Editing a minibinder against a Shewanella DUF3718 protein

The surface covered by the binder consisted mostly of strands and loops near the C-terminus of the target, a DUF3718 domain-containing protein from Shewanella, along with a few helical residues. Hydrophobic side chains lay interspersed there with charged and polar ones.

Target sequence: MKSIIILAAVLAAGLSTTAQATQYVFVAMDNTPETKMCVSAGSNDRDALRLQLNQSSYGTARYNANTVLCNGKSLAQFAHQYGADQTHTYLIPLTRERLRYNERVIIRDISYAAPQAEPGKVYVMVSSN

Starting minibinder, 63 residues: QKYGQTYEIYLFRVGKLPYVLAENEKGMTVMVPMSRETFIRNQDKTIDSLIEQLKELEKEANQ

This is the structural model for those sequences.
């Protein structure tokens, strides 16, 4: 009697990637309300950002979303740059279309293969000026 | 993740001469003679400059 070979095909795809996101620590370079908004936007702190954007002395949330600059980018672009999905989603309806997203830049060094960066902590200095 | 317009930057050589070429989604290009080392040293400034030149070309083409 020949042995029965049971081929158990394990279709459990190892497609679950344990993505290790870069952790950003945002360091305010001054105490201005604009810089606080920037830190909250990049840090994905939607509740803090909502309160900060609605301070009466600085106009409406829409005004701030379209005028405040974070290292030269809008609040939405800054949140987008750092993967801050909650603040970015909150900012999109307040923000003019051209200020909602960063442009995508793809660098192709045909001379050399580009190494893949490993995740880690990166300290980001933030200024509204 | 969604983005605005996509730009491609190519670093290459023709013989011994190094170049950087930027291309927008419409296939418009700008090219500058520049070494890989100079590009890396000035990456953000160079990319911003090339993108600005592409935007000017696109603006002129829409007139």
């Amino acid at each position: 009697m020949k042995s029965i070979i049971i081929l158990a095909a394990v279709l459990a795809a190892g497609l679950s990637t344990t993505a290790q996101a870069t952790q950003y620590v945002f360091v305010a370079m001054d105490n201005t309300p604009e810089t606080k908004m920037c830190v909250s936007a990049g840090s994905n702190d939607r509740d803090a950002l909502r309160l900060q954007l609605n301070q009466s002395s600085y106009g409406t949330a829409r005004y701030n979303a379209n005028t405040v600059l974070c290292n030269g980018k809008s609040l939405a672009q800054f949140a987008h740059q750092y993967g801050a999905d909650q603040t970015h989603t909150y900012l999109i309806p307040l923000t003019r279309e051209r200020l909602r997203y960063n442009e995508r830049v793809i660098i192709r060094d045909i001379s050399y293969a580009a190494p893949q960066a490993e995740p880690g902590k990166v300290y980001v200095m933030v200024s509204s000026n | 993740q969604k983005y605005g317009q996509t730009y491609e930057i190519y670093l290459f050589r023709v013989g011994k001469l190094p170049y950087v070429l930027a291309e927008n989604e419409k296939g418009m290009t700008v090219m500058v003679p520049m070494s890989r080392e100079t590009f890396i040293r000035n990456q953000d400034k160079t990319i911003d400059s090339l993108i600005e030149q592409l935007k000017e070309l696109e603006k002129e083409a829409n007139q």

Every structure and outcome here was computed rather than measured, so each statement about binding is a prediction from a modelled interface. Each step made two edits to the best binder so far, called the parent sequence. The starting design had no reliable placement on the target.

In comparison to the parent sequence, the binder carrying Tyr7Phe + Leu11Tyr showed a predicted loss of affinity. These edits in the first strand removed one hydroxyl and introduced a phenol ring farther along. Neither design could be placed with confidence, so contacts offered no explanation.

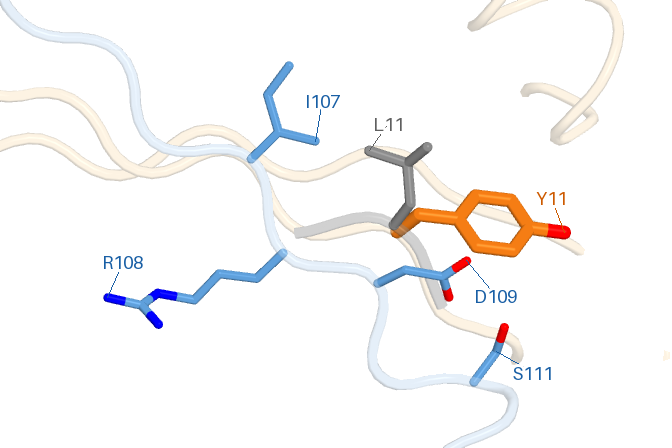
Leu11Tyr is shown with target Ile107, Arg108, Asp109 and Ser111, the old side chain in gray, the new one in orange and the target residues in blue. Dashes in these pictures mark polar contacts in a single prediction; the discussion ignores those that don't recur across predictions.

For the Lys2Leu + Tyr10Glu variant, binding was expected to be weaker than the parent's. A loop lost a positive charge and the first strand traded a ring for an acid, but the binder's position remained too uncertain to interpret either edit.

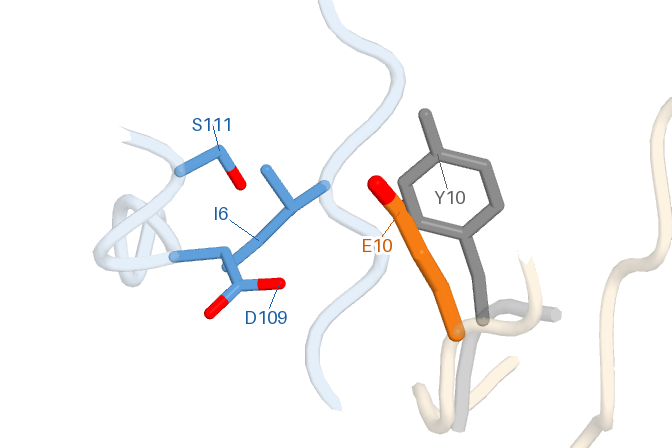
Tyr10Glu is shown with target Ile6, Asp109 and Ser111.

Arg36Val + Gln43Tyr was worth a look, because it impaired predicted binding. Valine generally suits a helix less well than arginine, and both edits fell in the binder's helix, but without a credible complex the cause stayed unknown.

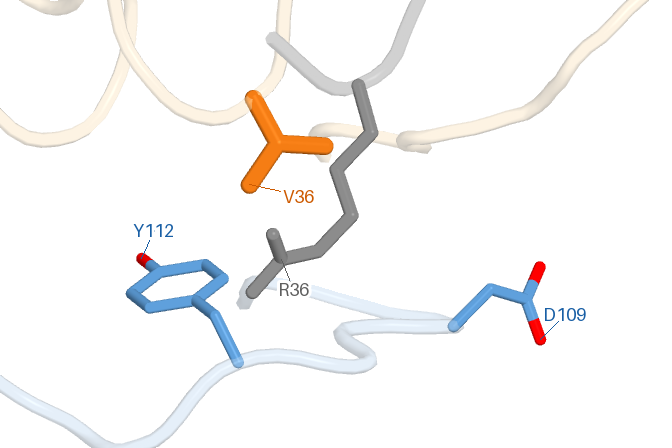
Arg36Val is shown with target Asp109 and Tyr112.

With Thr6Val + Ile47Phe, the binder's modelled hold on the target loosened. The first strand became more hydrophobic and the helix gained a ring, still with no dependable contacts to examine.

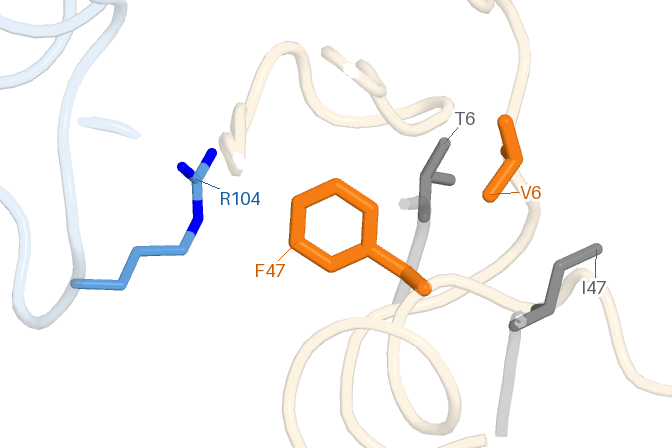
Thr6Val + Ile47Phe is shown with target Arg104.

Compared with the parent sequence, Thr6Trp + Leu11Tyr lost predicted affinity. Both edits enlarged side chains on the first strand. Tyr11 had now appeared in two poorer variants, though never alone or in a well-defined complex.

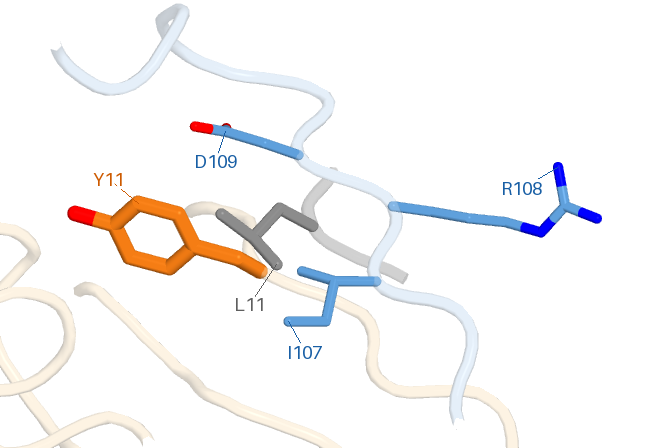
Leu11Tyr is shown with target Ile107, Arg108 and Asp109.

For Gln5Arg + Ser35Glu, binding was expected to be far stronger, and this variant became the parent sequence. The binder now took a definite position, its first strand paired with a target strand. The backbone of binder Arg5 hydrogen-bonded to target Glu103 and to the backbone of target Arg104, while binder Glu35, in a loop, made no lasting contact. A positive charge near that target glutamate may have helped, but the credit could not be assigned to either edit.

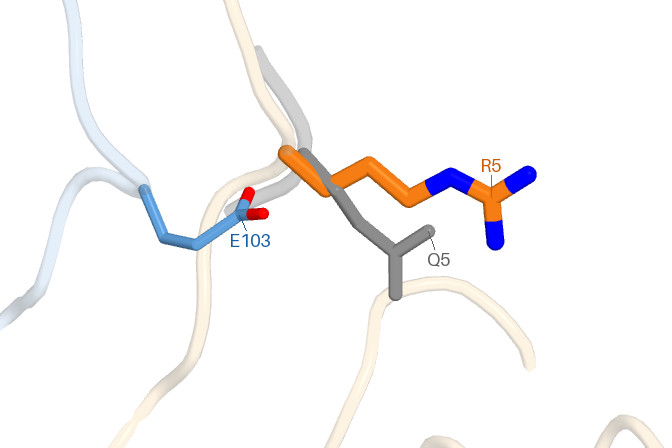
Gln5Arg is shown with target Glu103.

Tyr7Leu + Asp48Met deserved a look, because it greatly impaired predicted binding. In the parent, binder Tyr7 rested against target Glu103 and made backbone hydrogen bonds with target Arg104 and Ile106, while Asp48 on the binder's helix formed a salt bridge with target Lys73. The variant had no reliable placement, plausibly because it lacked the ring, the charge or both.

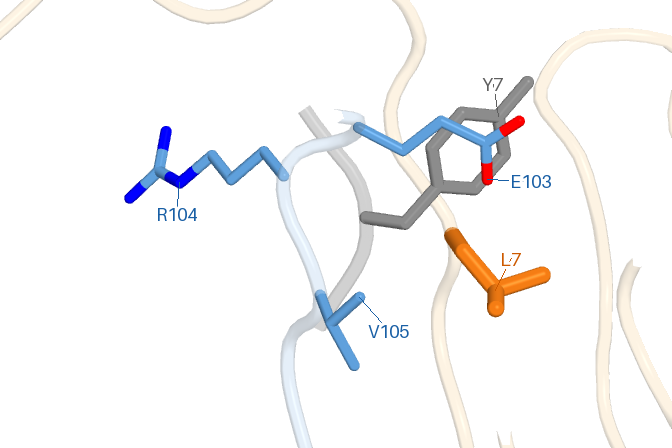
Tyr7Leu is shown with target Glu103, Arg104 and Val105.

With Arg13Leu + Asp44Gly, the modelled hold loosened sharply, and the complex became uncertain. Arg13, on the binder's first strand, had lain against target Ser111, and binder Asp44 had hydrogen-bonded to target Asn71, Gln81 and Tyr82. Glycine has no side chain to offer and tends to destabilize helices, making it the likelier culprit, although it was not tested alone.

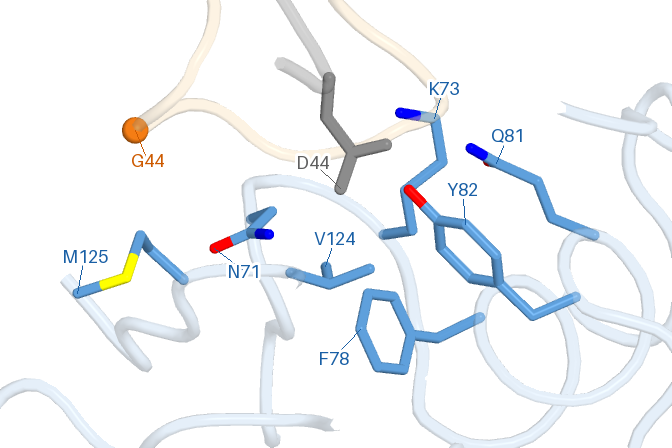
Asp44Gly is shown with target residues including Asn71, Lys73, Gln81 and Tyr82.

Relative to the parent sequence, Arg5Tyr + Arg13Asn showed a loss of predicted affinity. Binder Tyr5 only grazed target Glu103 and Arg104, where Arg5 had made backbone hydrogen bonds. Binder Asn13 kept the contact with target Ser111, and binder Tyr3 gained one with target His80. The strand pairing may have frayed at position 5.

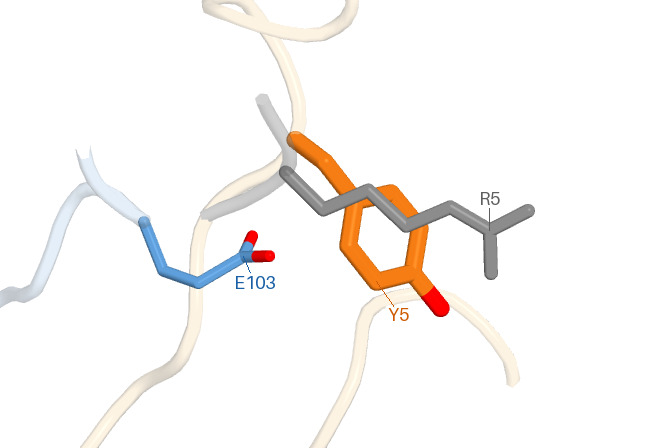
Arg5Tyr is shown with target Glu103.

For Tyr7Gln + Tyr10Arg, binding was expected to be far weaker than the parent's, and no clear binding mode emerged. The binder's tyrosines had lain against target Glu103 and Arg108, respectively. This step removed both rings and may also have set two positive charges against each other.

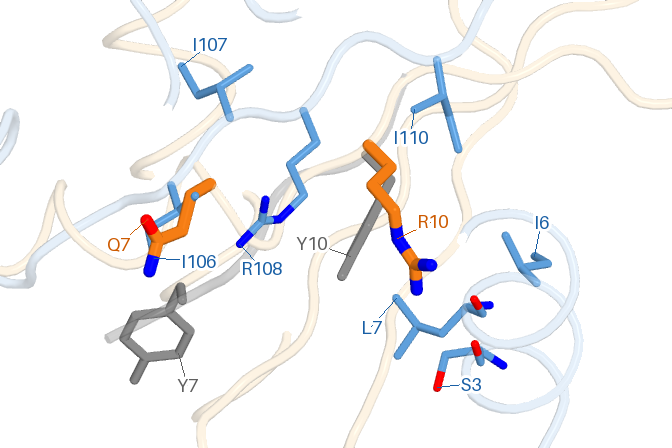
Tyr7Gln + Tyr10Arg is shown with target residues including Ile106, Ile107, Arg108 and Ile110.

Tyr7Glu + Glu8Ile merited attention, because it severely impaired computed binding. An acid replaced the ring beside target Glu103, perhaps causing repulsion, and isoleucine could not reproduce the salt bridge from binder Glu8 to target Arg108. The variant could not be placed reliably.

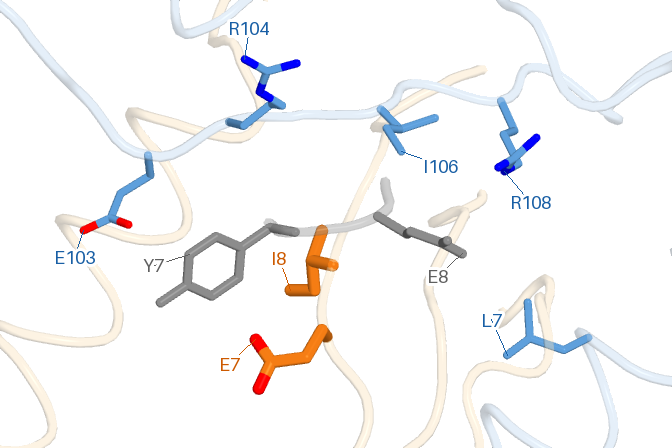
Tyr7Glu + Glu8Ile is shown with target Leu7, Glu103, Arg104, Ile106 and Arg108.

With Tyr10Leu + Phe12Tyr, the predicted hold loosened greatly. Local packing survived, with binder Leu10 against target Arg108 and Ile110, and binder Tyr12 against target Ile110 as phenylalanine had been. However, the binder shifted. Its N-terminal loop left target Tyr101 for His80 and Arg104, and the hydrogen bonds from binder Arg5 to target Glu103 and binder Asp44 to target Asn71 disappeared. The cost may therefore have arisen away from the edits.

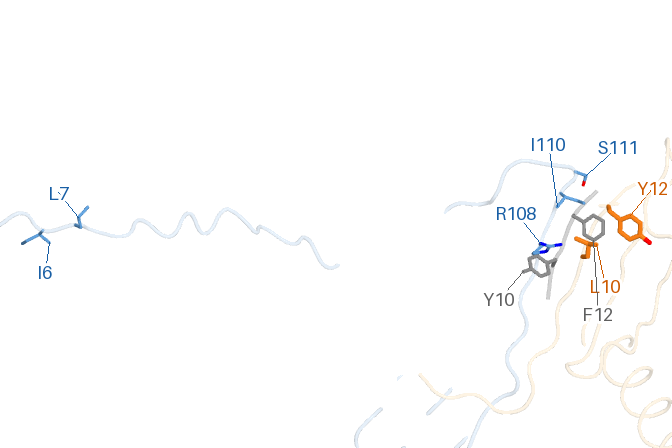
Tyr10Leu + Phe12Tyr is shown with target Ile6, Leu7, Arg108, Ile110 and Ser111.

Against the parent sequence, Glu8Leu + Ile51Pro showed a large predicted loss of affinity, with no trustworthy placement. The acid that paired with target Arg108 was again removed. Binder Ile51 had touched target Glu103, and proline, which lacks a backbone amide hydrogen, could also have distorted the helix.

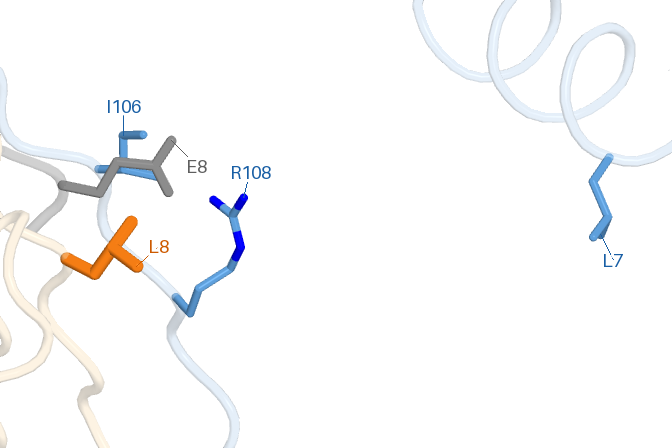
Glu8Leu is shown with target Leu7, Ile106 and Arg108.

For Thr6Phe + Arg13Ser, binding was expected to be much weaker, and the complex was poorly defined. Binder Thr6 had sat against target Ile106, and binder Arg13 against target Ser111. Threonine is compact and favors strands, so a phenyl ring may have been too bulky, though the serine could also have contributed.

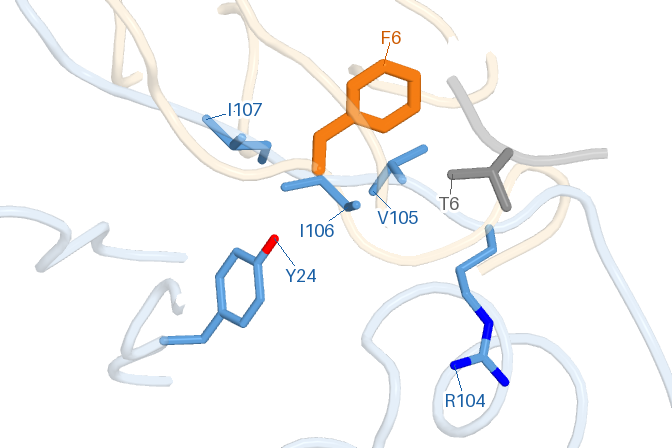
Thr6Phe is shown with target Tyr24, Arg104, Val105, Ile106 and Ile107.

Arg5Glu + Gln43Met was worth examining, because it strongly impaired predicted binding. The edits reversed the charge near target Glu103 and replaced a helix residue that had packed against target Ile107. Repulsion between the acids was plausible, but the variant's position was too uncertain to confirm it.

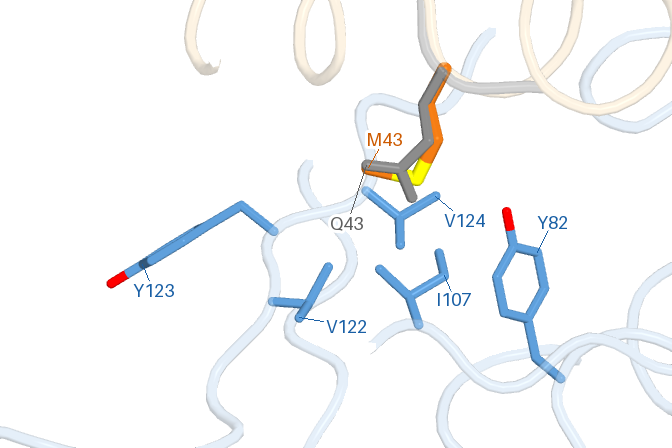
Gln43Met is shown with target Tyr82, Ile107, Val122, Tyr123 and Val124.

With Arg5Gln + Arg13Pro, the modelled hold loosened drastically. Restoring glutamine near target Glu103 coincided with a return to uncertain placement, consistent with a role for binder Arg5. Yet proline could equally have disrupted the binder's strand where it had met target Ser111.

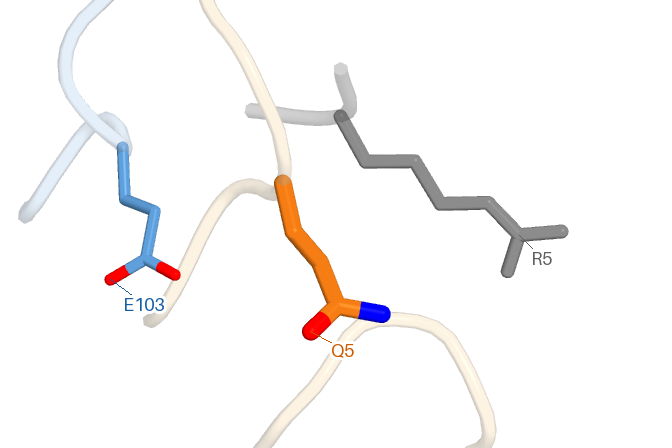
Arg5Gln is shown with target Glu103.

Compared with the parent sequence, Arg13Lys + Ile40Met showed essentially no change in predicted affinity and was not kept. Binder Lys13 exchanged the contact with target Ser111 for packing and a hydrogen bond with target Tyr112. On the binder's helix, Met40 merely brushed target Tyr123 and Met125, as isoleucine had. New contacts from binder Glu8 to target Ile106 and binder Tyr10 to target Leu15 brought no evident net benefit.

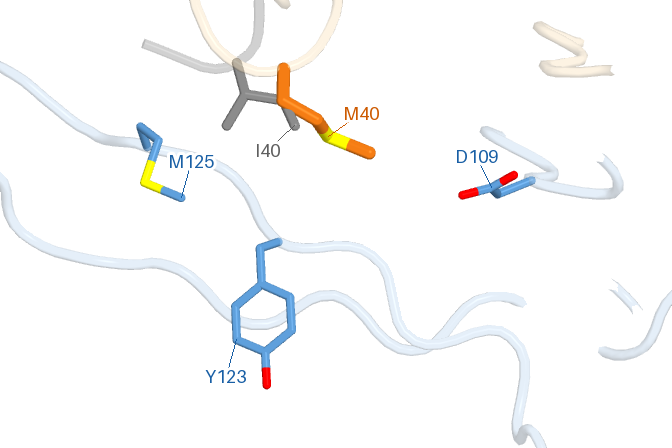
Ile40Met is shown with target Asp109, Tyr123 and Met125.

For Arg13Glu + Lys16Ser, binding was expected to be stronger, and this became the parent sequence. Binder Glu13 retained the contact with target Ser111, packed against target Tyr112 and hydrogen-bonded to its backbone. A carboxylate is a good acceptor for an exposed backbone amide, which may explain the gain. Binder loop position 16 made no persistent contact before or after, although removing its charge could have mattered too.

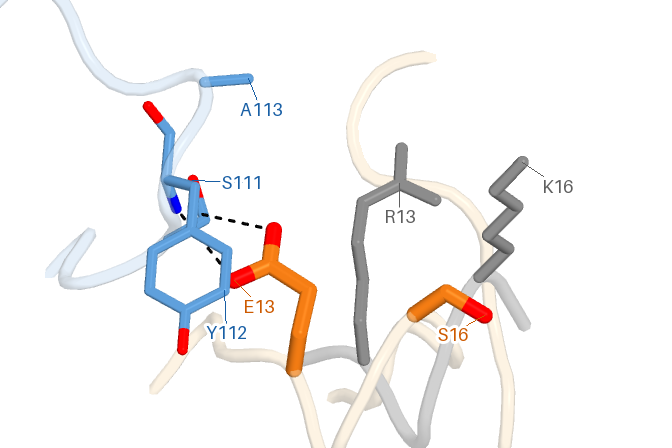
Arg13Glu + Lys16Ser is shown with target Ser111, Tyr112 and Ala113.

Glu13Arg + Lys55Leu was worth a look, because it greatly impaired predicted binding. Binder Arg13 kept only the contact with target Ser111, and helix position 55 traded a salt bridge with target Glu103 for packing against target Arg98. The binder shifted, its Tyr3 moving from target Tyr101 to Asn102, Glu103 and Arg104. Its Arg5 and Asp44 also lost their respective hydrogen bonds to target Glu103 and Asn71. Either edit may have released a polar anchor.

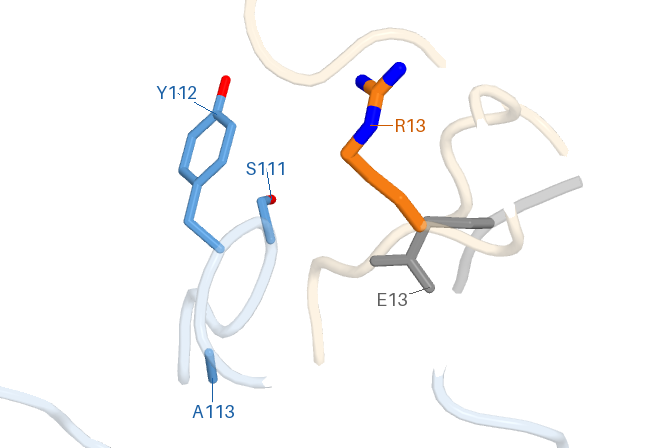
Glu13Arg is shown with target Ser111, Tyr112 and Ala113.

The best design carried Gln5Arg + Arg13Glu + Lys16Ser + Ser35Glu. It had a confidently modelled interface and was predicted to bind far better than the start.

Final sequence: QKYGRTYEIYLFEVGSLPYVLAENEKGMTVMVPMERETFIRNQDKTIDSLIEQLKELEKEANQ

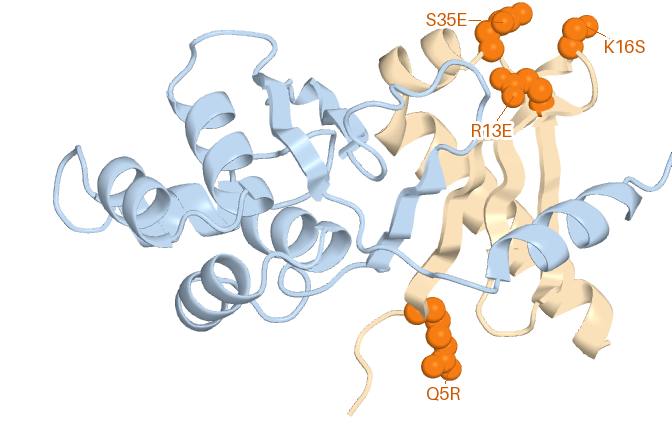
The whole final complex is shown with the target in pale blue, the binder in pale orange and the side chains that differ from the start as orange spheres.

The predictions favored a binder strand that paired with target residues 104 to 111 through the backbones of binder Arg5, Tyr7, Ile9 and Leu11. Along it, the favored side chains were arginine at 5 and tyrosine at 7 near target Glu103, compact threonine at 6 against target Ile106, and an acid at 8 and tyrosine at 10 for target Arg108. Phenylalanine at 12 covered target Ile110, and glutamate at 13 reached the backbone of target Tyr112.

On the binder's helix, the best model matched charges: Arg36 with target Asp109, Asp48 with target Lys73, and Lys55 with target Glu103. Binder Asp44 bonded to target Asn71, Gln81 and Tyr82, while binder Gln43 and Ile47 covered target Ile107. Because edits always came in pairs, individual preferences remained inferences. Within that limit, the predictions argued against replacing the strand's aromatic residues, adding bulk at position 6, stripping out the paired charges, or putting proline or glycine into the binding strand or helix.